Mutating a nanobody against a gene transfer agent family protein

The target is a gene transfer agent family protein from Sphingomonadales, possibly a single domain of it: MSGAVNSARGEAALELGGETLRLRPSFAALVAAEEEPGPLFELVDRAADGKLSLSDIAALFWHCLVDPPGGLTREALGEAIVEAGLAKLSPVLRGILKQILGGR

The starting binder is a nanobody of 120 residues: QVQLVESGGGLVQPGGSLRLSCAASGFVLSFKPTSWVRQAPGEGFEWVSSITFFDDIKDGDSAKGRFTTSRDDAKNTLYLQMSNLQPEDTGVYYCATQIGASSNTEFDSWGQGTQVTVSS

Folding the sequences together gives this model.
């Protein structure tokens, strides 16, 4: 069971498949994310230009997970993102990327 | 596949208001920088406003102070709330996806447009 979202810490809730996942774009999470989709400034630029990919989104969400349910895999997260639909998830993604741009 | 459908146009008296909608399908609207563009009878296209994924809104001179652009991510729909409409606002209003966030003159997908007529 995930803990409550703490917006003062920059946490966001991601609603997937009846579960509420906690996301926090911490320094460690963002460093880890840069190893996969690349430098965060380039990710933000792609978002502004309408060129985000599903892999970009999945990687960012994956590395920002806090205390995920036991057994959650990267593949399961990706499938859940597709099932939920990117339009529904865009406000959560926007909130995370805005923290990268403007800090907390 | 990719489709944009504008609606909400109509005939209105000077000083009146209209709310235009642009429903997108085949892609996630919020992930694309998107503009409202209009064409008055016998004129070229005029950029009205734009919005990015980050909700950065830019207004052209014709829109400042009178028009408000917004987007509902869950409904995949873009809106233009127009107020204090004048006869020179008459034209066909389009929504269009931009090639990039800084490009308000180059578009890759267009709707068919909705007619706005301001006449007493």
């Amino acid at each position: 069971m995930s803990g409550a979202v703490n917006s003062a810490r920059g946490e966001a809730a991601l609603e997937l498949g009846g579960e509420t996942l906690r996301l926090r774009p911490s320094f460690a999470a963002l460093v880890a994310a840069e190893e996969e989709p690349g430098p965060l400034f380039e990710l933000v630029d792609r978002a502004a230009d309408g060129k985000l990919s599903l892999s970009d989104i999945a990687a960012l969400f994956w590395h920002c997970l806090v205390d995920p349910p036991g057994g959650l895999t990267r593949e399961a997260l990706g499938e859940a993102i597709v099932e939920a639909g990117l339009a529904k998830l865009s406000p959560v993604l926007r909130g995370i990327l805005k923290q990268i741009l403007g800090g907390r | 596949q990719v489709q944009l459908v504008e609606s909400g146009g109509g005939l209105v008296q000077p000083g009146g208001s209209l709310r235009l909608s642009c429903a997108a399908s085949g892609f996630v609207l919020s992930f694309k920088p998107t503009s409202w563009v209009r064409q008055a009878p016998g004129e070229g296209f005029e950029w009205v406003s734009s919005i990015t994924f980050f909700d950065d809104i830019k207004d052209g001179d014709s829109a400042k102070g009178r028009f408000t652009t917004s987007r509902d991510d869950a409904k995949n729909t873009l809106y233009l709330q127009m107020s204090n409409l004048q006869p020179e606002d008459t034209g066909v209003y389009y929504c269009a996806t931009q090639i990039g966030a800084s490009s308000n003159t180059e578009f890759d997908s267009w709707g068919q447009g909705t007619q706005v007529t301001v006449s007493s």

The site is mostly helical. One stretch of the target supplies Val44, Ala47, Ala48 and Asp49, followed by Gly50 and Lys51 in a loop. Another runs from Leu86 to Leu101, mixing exposed leucines with Ser90 and the positively charged Arg94 and Lys98. The nanobody meets this surface with its three binding loops, CDR1 to CDR3, and a little of its framework. Residues are numbered sequentially along each chain, with no antibody numbering scheme.

All structures here are computed rather than measured, so every effect on binding is a prediction. Each mutant is built on, and compared with, the best design up to that point, called the incumbent.

What happens when the binder's CDR2 receives F54L? The mutation is predicted to be beneficial, and the mutant becomes the incumbent. The binder's Phe54 lay against the target's Val44, Ala47, Ala48, Leu97, Lys98 and Leu101, with a backbone hydrogen bond to Lys98. Leucine keeps only Leu97. Nearby, the binder's Phe53 gains contact with the target's Ser90, and its Asp55 gains a salt bridge to Lys98 while giving up nonpolar contact with Arg94. The binder's Asp73 loses a hydrogen bond to Ser90. Perhaps the smaller side chain lets the loop settle in a way that repays those losses.

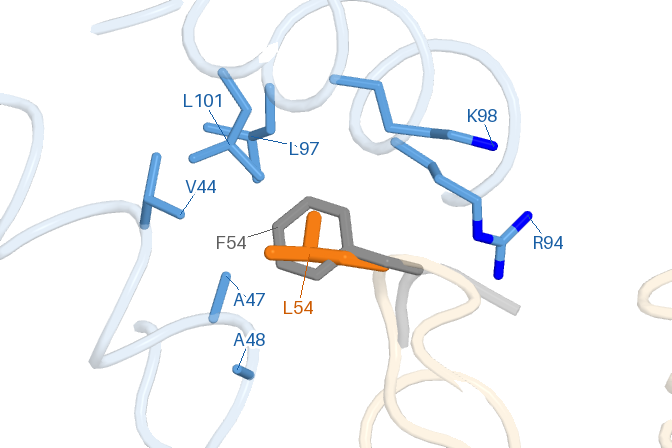
F54L is shown with the old side chain in gray, the new one in orange and target residues, including Val44, Leu97 and Lys98, in blue. Dashes in these pictures mark polar contacts in a single prediction; a bond that most other predictions lack is treated as absent in the text.

How does F31Y in CDR1 fare? It is computed to be favorable and is carried forward. Tyrosine preserves the ring's contacts with the target's Leu86, Ser90 and Leu93 and adds a hydrogen bond to the backbone of Leu86, although the binder's Val28 loses touch with that leucine. The likely advantage is a hydroxyl that finds a polar partner while the ring still covers hydrophobic surface.

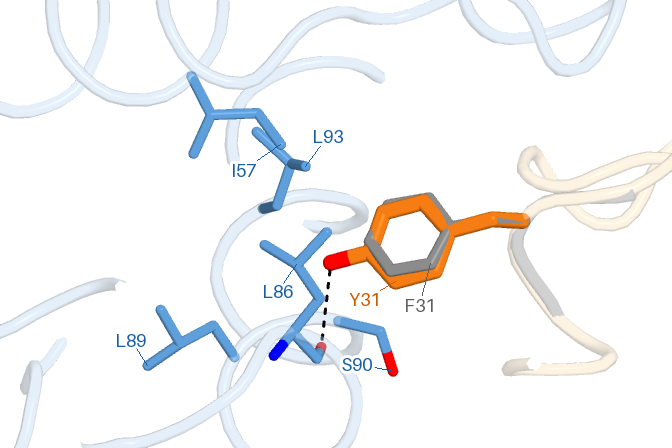
F31Y is shown with the target's Leu86, Leu89, Ser90 and Leu93.

What is the effect of T52N in CDR2? It is predicted to be neutral, so Thr52 stays. Both threonine and asparagine rest against the target's Ala48, and the binder's Leu54 now reaches that alanine too. One small polar side chain apparently substitutes for another here.

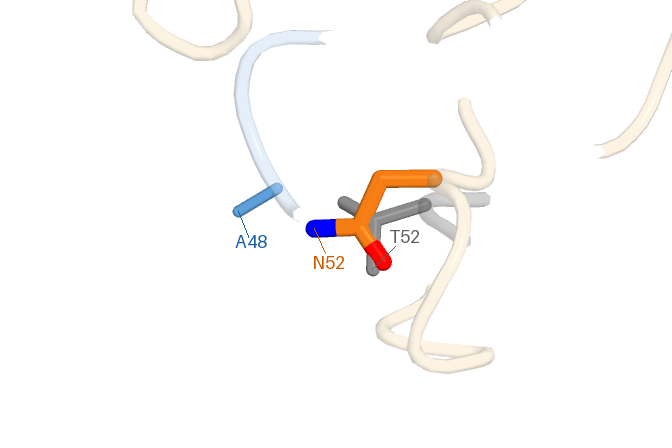
T52N is shown beside the target's Ala48.

What comes of Y31M+F53E+L54H+G100L, which spans all three loops? The mutant underperforms badly in silico and is dropped. It has no reliable binding arrangement, so only the old contacts offer clues. The binder gives up Tyr31, with its hydrogen bond, and Phe53, which lay against the target's Ala47, Ser90, Leu93, Arg94 and Leu97. A charged glutamate would be costly to bury on such a largely hydrophobic patch, but no single mutation can be blamed.

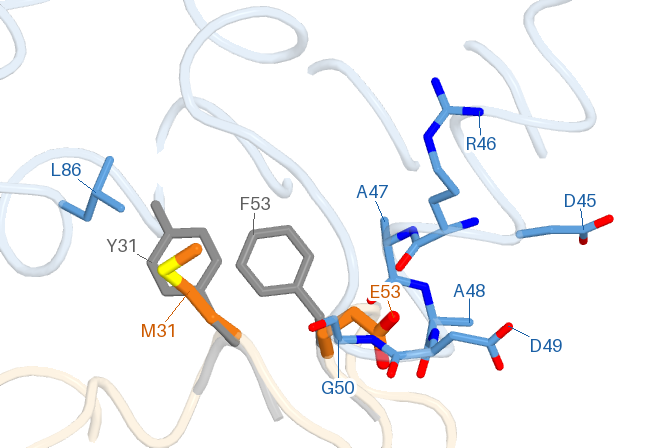
Y31M and F53E are shown with the mutant laid onto the earlier design's pose, near the target's Ala47, Ala48, Asp49 and Leu86.

How does V28I in CDR1 compare with the incumbent? The two are computed to be about level, and valine remains. The binder's Val28 touches the target's Ala87, while the longer isoleucine also reaches Leu86. That extra hydrophobic contact seems to be worth little by itself.

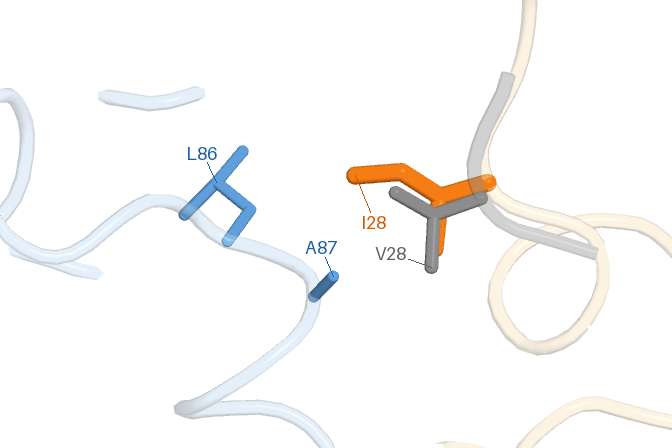
V28I is shown with the target's Leu86 and Ala87.

What does F53W do in CDR2? It is predicted to destabilize the complex severely and is discarded. The binder's Phe53 bridges the target's two stretches, from Ala47 to Leu93 and Leu97, and its backbone hydrogen-bonds to Arg94. With tryptophan, the binder cannot be placed with confidence. Since both residues are aromatic, the likely trouble is that the wider double ring does not fit.

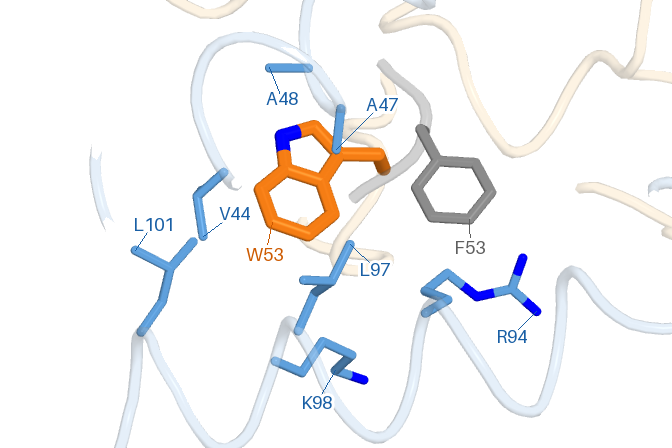
F53W is shown among the target's Ala47, Ala48, Arg94 and Leu97.

Where does T52Y+L54W+D55E+G100H leave the design? The combination is computed to be highly unfavorable, and the incumbent stands. No dependable complex emerges. Large rings replace the binder's Thr52 and Leu54, which touched the target's Ala48 and Leu97, and glutamate lengthens the side chain that paired with the target's Arg94 and Lys98. Crowding in CDR2 is plausible, though the histidine in CDR3 may contribute as well.

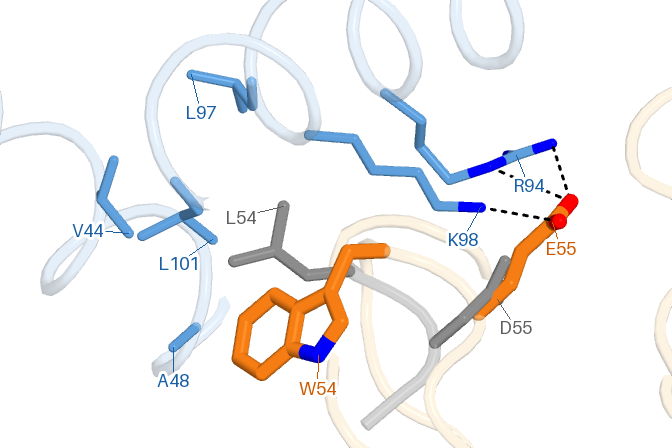
L54W and D55E are shown with the target's Ala48, Arg94, Leu97 and Lys98.

What follows from P33I in CDR1? The mutation is predicted to be deleterious and is not kept. The binder's Pro33 sits against the target's Asp49, and isoleucine touches both Asp49 and Ala48. The binder's Tyr31 also gains the target's Ile57, and its Leu54 gains Ala48. These added contacts do not explain the decline. Proline restricts the backbone, so it may be helping to hold the loop in shape.

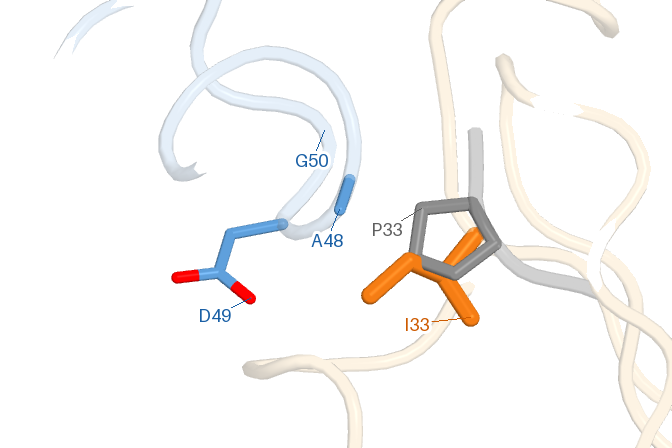
P33I is shown beside the target's Ala48, Asp49 and Gly50.

How does T52I+F53Y+L54K+S102R perform? It is predicted to be strongly deleterious and is set aside. Its position on the target is too uncertain for new contacts to be read. The binder's Leu54 had rested on the target's Leu97, and a lysine there could be repelled by the target's nearby Arg94 and Lys98. That is only one candidate, since binder positions 52 and 53 also change, along with Ser102, which had no consistent contact.

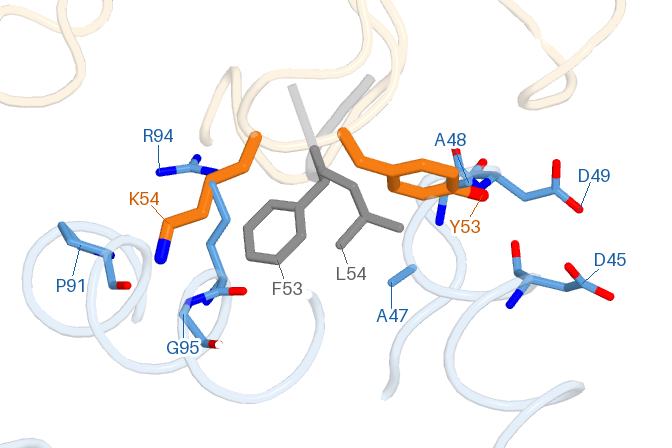
F53Y and L54K are shown with the mutant superimposed on the earlier design's pose, near the target's Ala47, Asp49 and Arg94.

What about A101S in CDR3? The computed effect is negligible, and Ala101 is retained. The binder's alanine touches the target's Asp49 and hydrogen-bonds to it through the backbone. Serine keeps both interactions, adds a side-chain hydrogen bond to Asp49 and touches Ala48. The new bond may merely replace bonds that these polar groups would otherwise make with water.

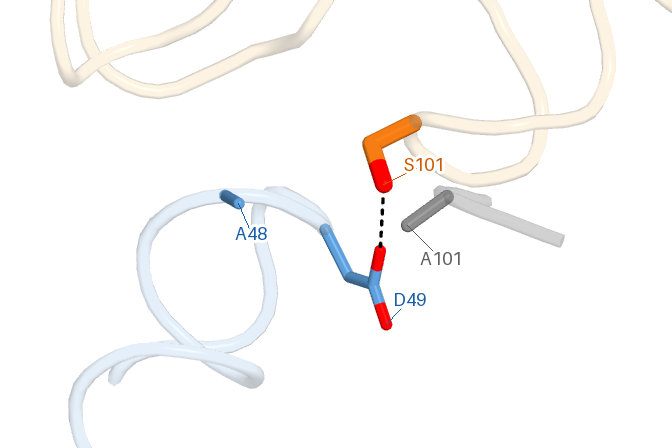
A101S is shown with the target's Ala48 and Asp49.

What is the result of Y31G+D55N+G100F+A101T? This set is predicted to destabilize the complex greatly and goes no further. Modeling finds no trustworthy placement. Glycine removes the binder's ring from the target's Leu86 and Leu93, asparagine removes the charge facing Arg94 and Lys98, and CDR3 grows bulkier beside the target's Asp49. Any of these could matter, and their effects cannot be separated.

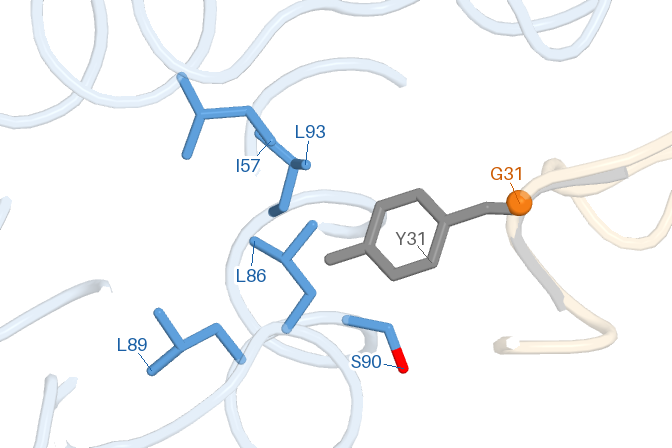
Y31G is shown with the mutant overlaid on the earlier design's pose, among the target's Ile57, Leu86, Ser90 and Leu93.

How does Y31N+F53I+G100T+A101K measure up? It underperforms the incumbent by a wide margin in silico and is rejected. The binding mode is left unresolved. Both of the binder's rings that contacted the target's Leu93 are gone, and asparagine and isoleucine probably cannot cover the same surface. A lysine at binder position 101 could in principle pair with the target's Asp49, but this mutant cannot show whether it would.

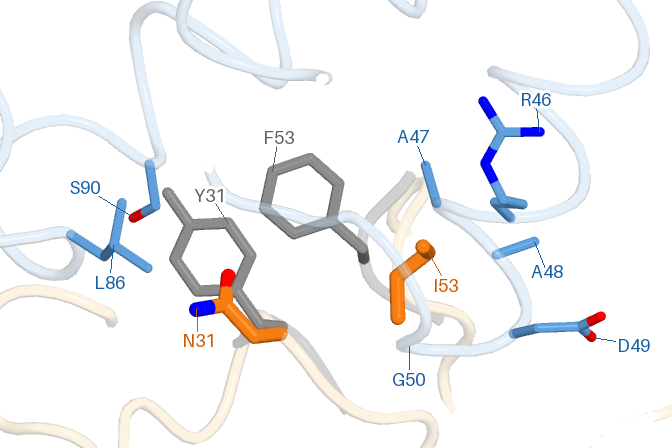
Y31N and F53I are shown with the mutant placed on the earlier design's pose, near the target's Ala47, Asp49, Leu86 and Ser90.

What does F53Y do on its own? It is predicted to be neutral, leaving phenylalanine in place. Tyrosine keeps the ring's contacts and the backbone hydrogen bond to the target's Arg94, and adds hydrogen bonds to the backbone of Ser90 and Arg94. The binder's Tyr31 also bonds to the backbone of Ser90, but its Asp55 loses the salt bridge to Arg94, so gains and losses may cancel. The earlier collapse of T52I+F53Y+L54K+S102R therefore cannot be put down to this tyrosine alone.

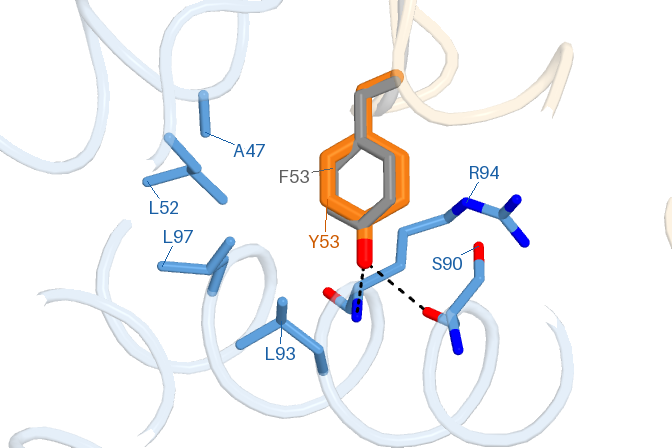
F53Y is shown with the target's Ala47, Ser90, Leu93, Arg94 and Leu97.

What is the outcome of T52V? The mutation is computed to be very unfavorable, and threonine stays. The binder's Thr52 only rested against the target's Ala48, yet valine yields no credible complex, which that contact does not explain. Valine is nearly the same shape as threonine but has a methyl in place of the hydroxyl. Since asparagine was tolerated, a polar group here may support the conformation of CDR2.

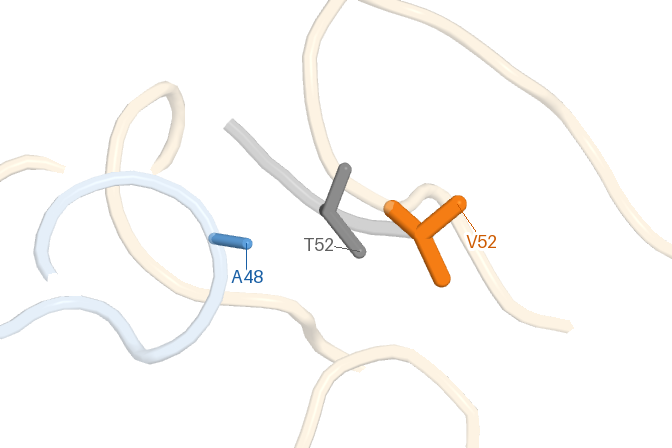
T52V is shown next to the target's Ala48.

How does D55N fare as a single mutation? It is predicted to destabilize the complex and is not adopted. The binder's Asp55 forms salt bridges with the target's Arg94 and Lys98, whereas asparagine simply leans on Arg94. The two side chains are almost the same size, which points to the negative charge as the useful feature.

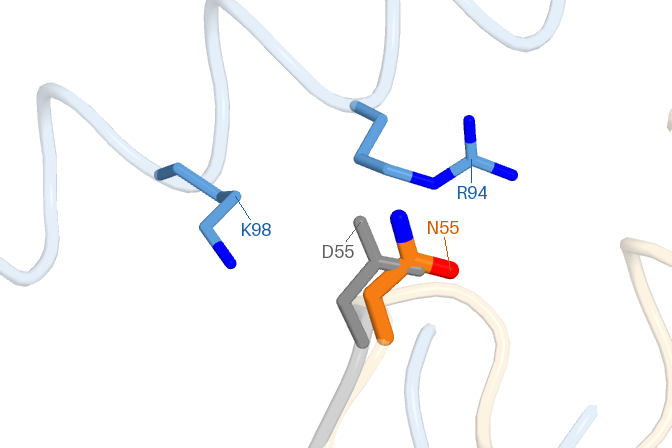
D55N is shown with the target's Arg94 and Lys98.

What happens with V28I+K32Q+T34I+G100K? The mutant outperforms the incumbent in silico and replaces it, so all four mutations carry forward. The binder's Ile28 adds the target's Leu86 to its contact with Ala87. Its Gln32 brushes the target's Asp49 and Gly50, where lysine brushed only Gly50. Position 34 stays without a steady target contact, Lys100 only grazes Asp49, as glycine did, and the binder's Ala101 loses its nonpolar contact with Asp49.

These modest shifts do not clearly explain the gain. V28I alone was neutral, so the other mutations or the combination seem to be needed. A positive charge near the target's Asp49 could help, but no salt bridge appears.

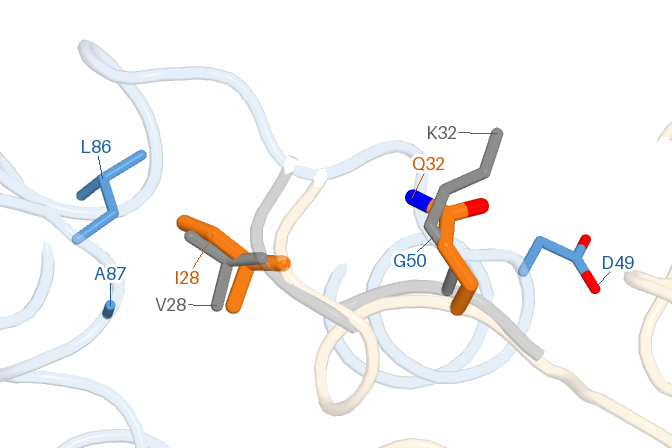
V28I and K32Q are shown with the target's Asp49, Gly50, Leu86 and Ala87.

What does D55P bring? It is predicted to be severely deleterious, and aspartate is kept. The binder's salt bridges to the target's Arg94 and Lys98 disappear, and proline makes only glancing contact with Arg94. Like asparagine it lacks the charge, and its ring may also distort CDR2, which could account for the larger penalty.

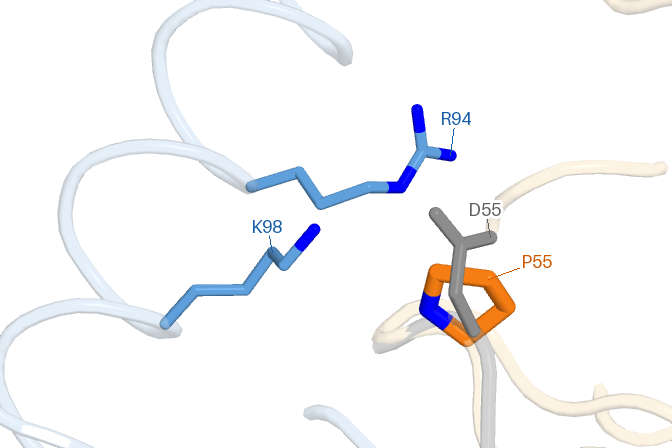
D55P is shown beside the target's Arg94 and Lys98.

How does Y31F+Q32K+I99K+K100S turn out? It is computed to be far less favorable than the incumbent and is dropped. The binder's Phe31 still lies against the target's Leu86, Ser90 and Leu93 but lacks the hydrogen bond to Leu86, and its Asp55 loses the salt bridge to Arg94. Lys32 skims only the target's Gly50, and Ser100 skims Asp49 as lysine did. At binder position 99, lysine replaces isoleucine at the fringe of the target's Lys51, bringing like charges together. Losing the hydroxyl fits the earlier gain from F31Y, but the penalty cannot be divided among the mutations.

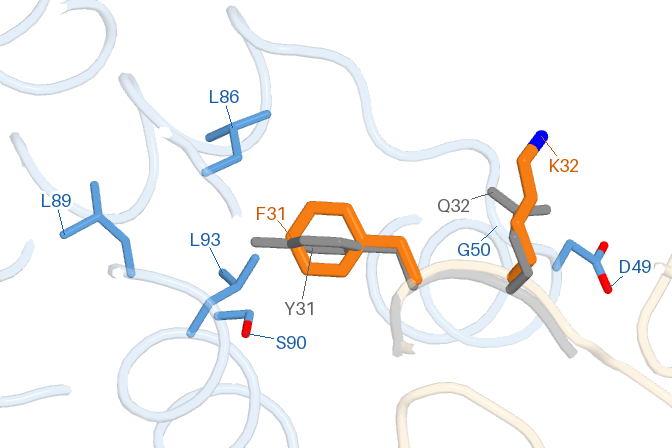
Y31F and Q32K are shown with the target's Asp49, Gly50, Leu86, Ser90 and Leu93.

The best design overall carries V28I+F31Y+K32Q+T34I+F54L+G100K. It far outperforms the starting nanobody in silico, although confidence in its predicted interface is only moderate. Its sequence is: QVQLVESGGGLVQPGGSLRLSCAASGFILSYQPISWVRQAPGEGFEWVSSITFLDDIKDGDSAKGRFTTSRDDAKNTLYLQMSNLQPEDTGVYYCATQIKASSNTEFDSWGQGTQVTVSS

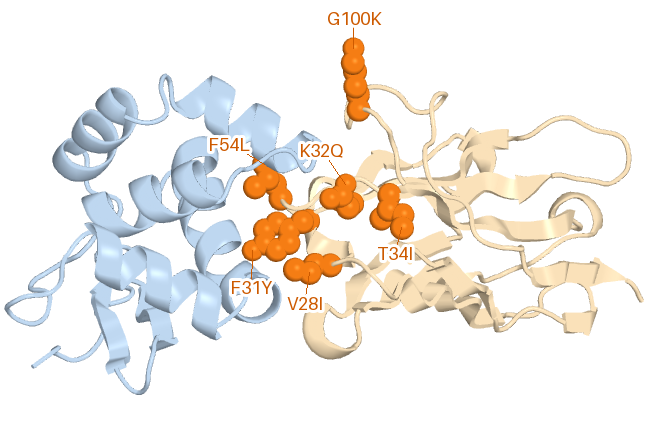
The whole final complex is shown with the target in pale blue, the binder in pale orange and the side chains that differ from the start as orange spheres.

Against this target, the predictions favor two single aromatic rings on the hydrophobic surface around Leu93. Binder position 31 does best with tyrosine, which also bonds to the backbone of the target's Leu86, and position 53 suits phenylalanine or tyrosine. Leucine is preferred to phenylalanine at binder position 54, beside the target's Leu97, and aspartate at 55 complements the target's Arg94 and Lys98. The framework's Asp73 also pairs with Arg94, though it is never varied.

Near the target's Ala48 and Asp49, the predictions favor threonine or asparagine at binder position 52, proline at 33, and alanine or serine at 101. The binder's Ile28, Gln32, Ile34 and Lys100 are supported only as a set. The changes to avoid are tryptophan at 53, valine at 52, isoleucine at 33 and loss of the negative charge at 55. Added contacts alone are a poor guide to predicted binding at this site.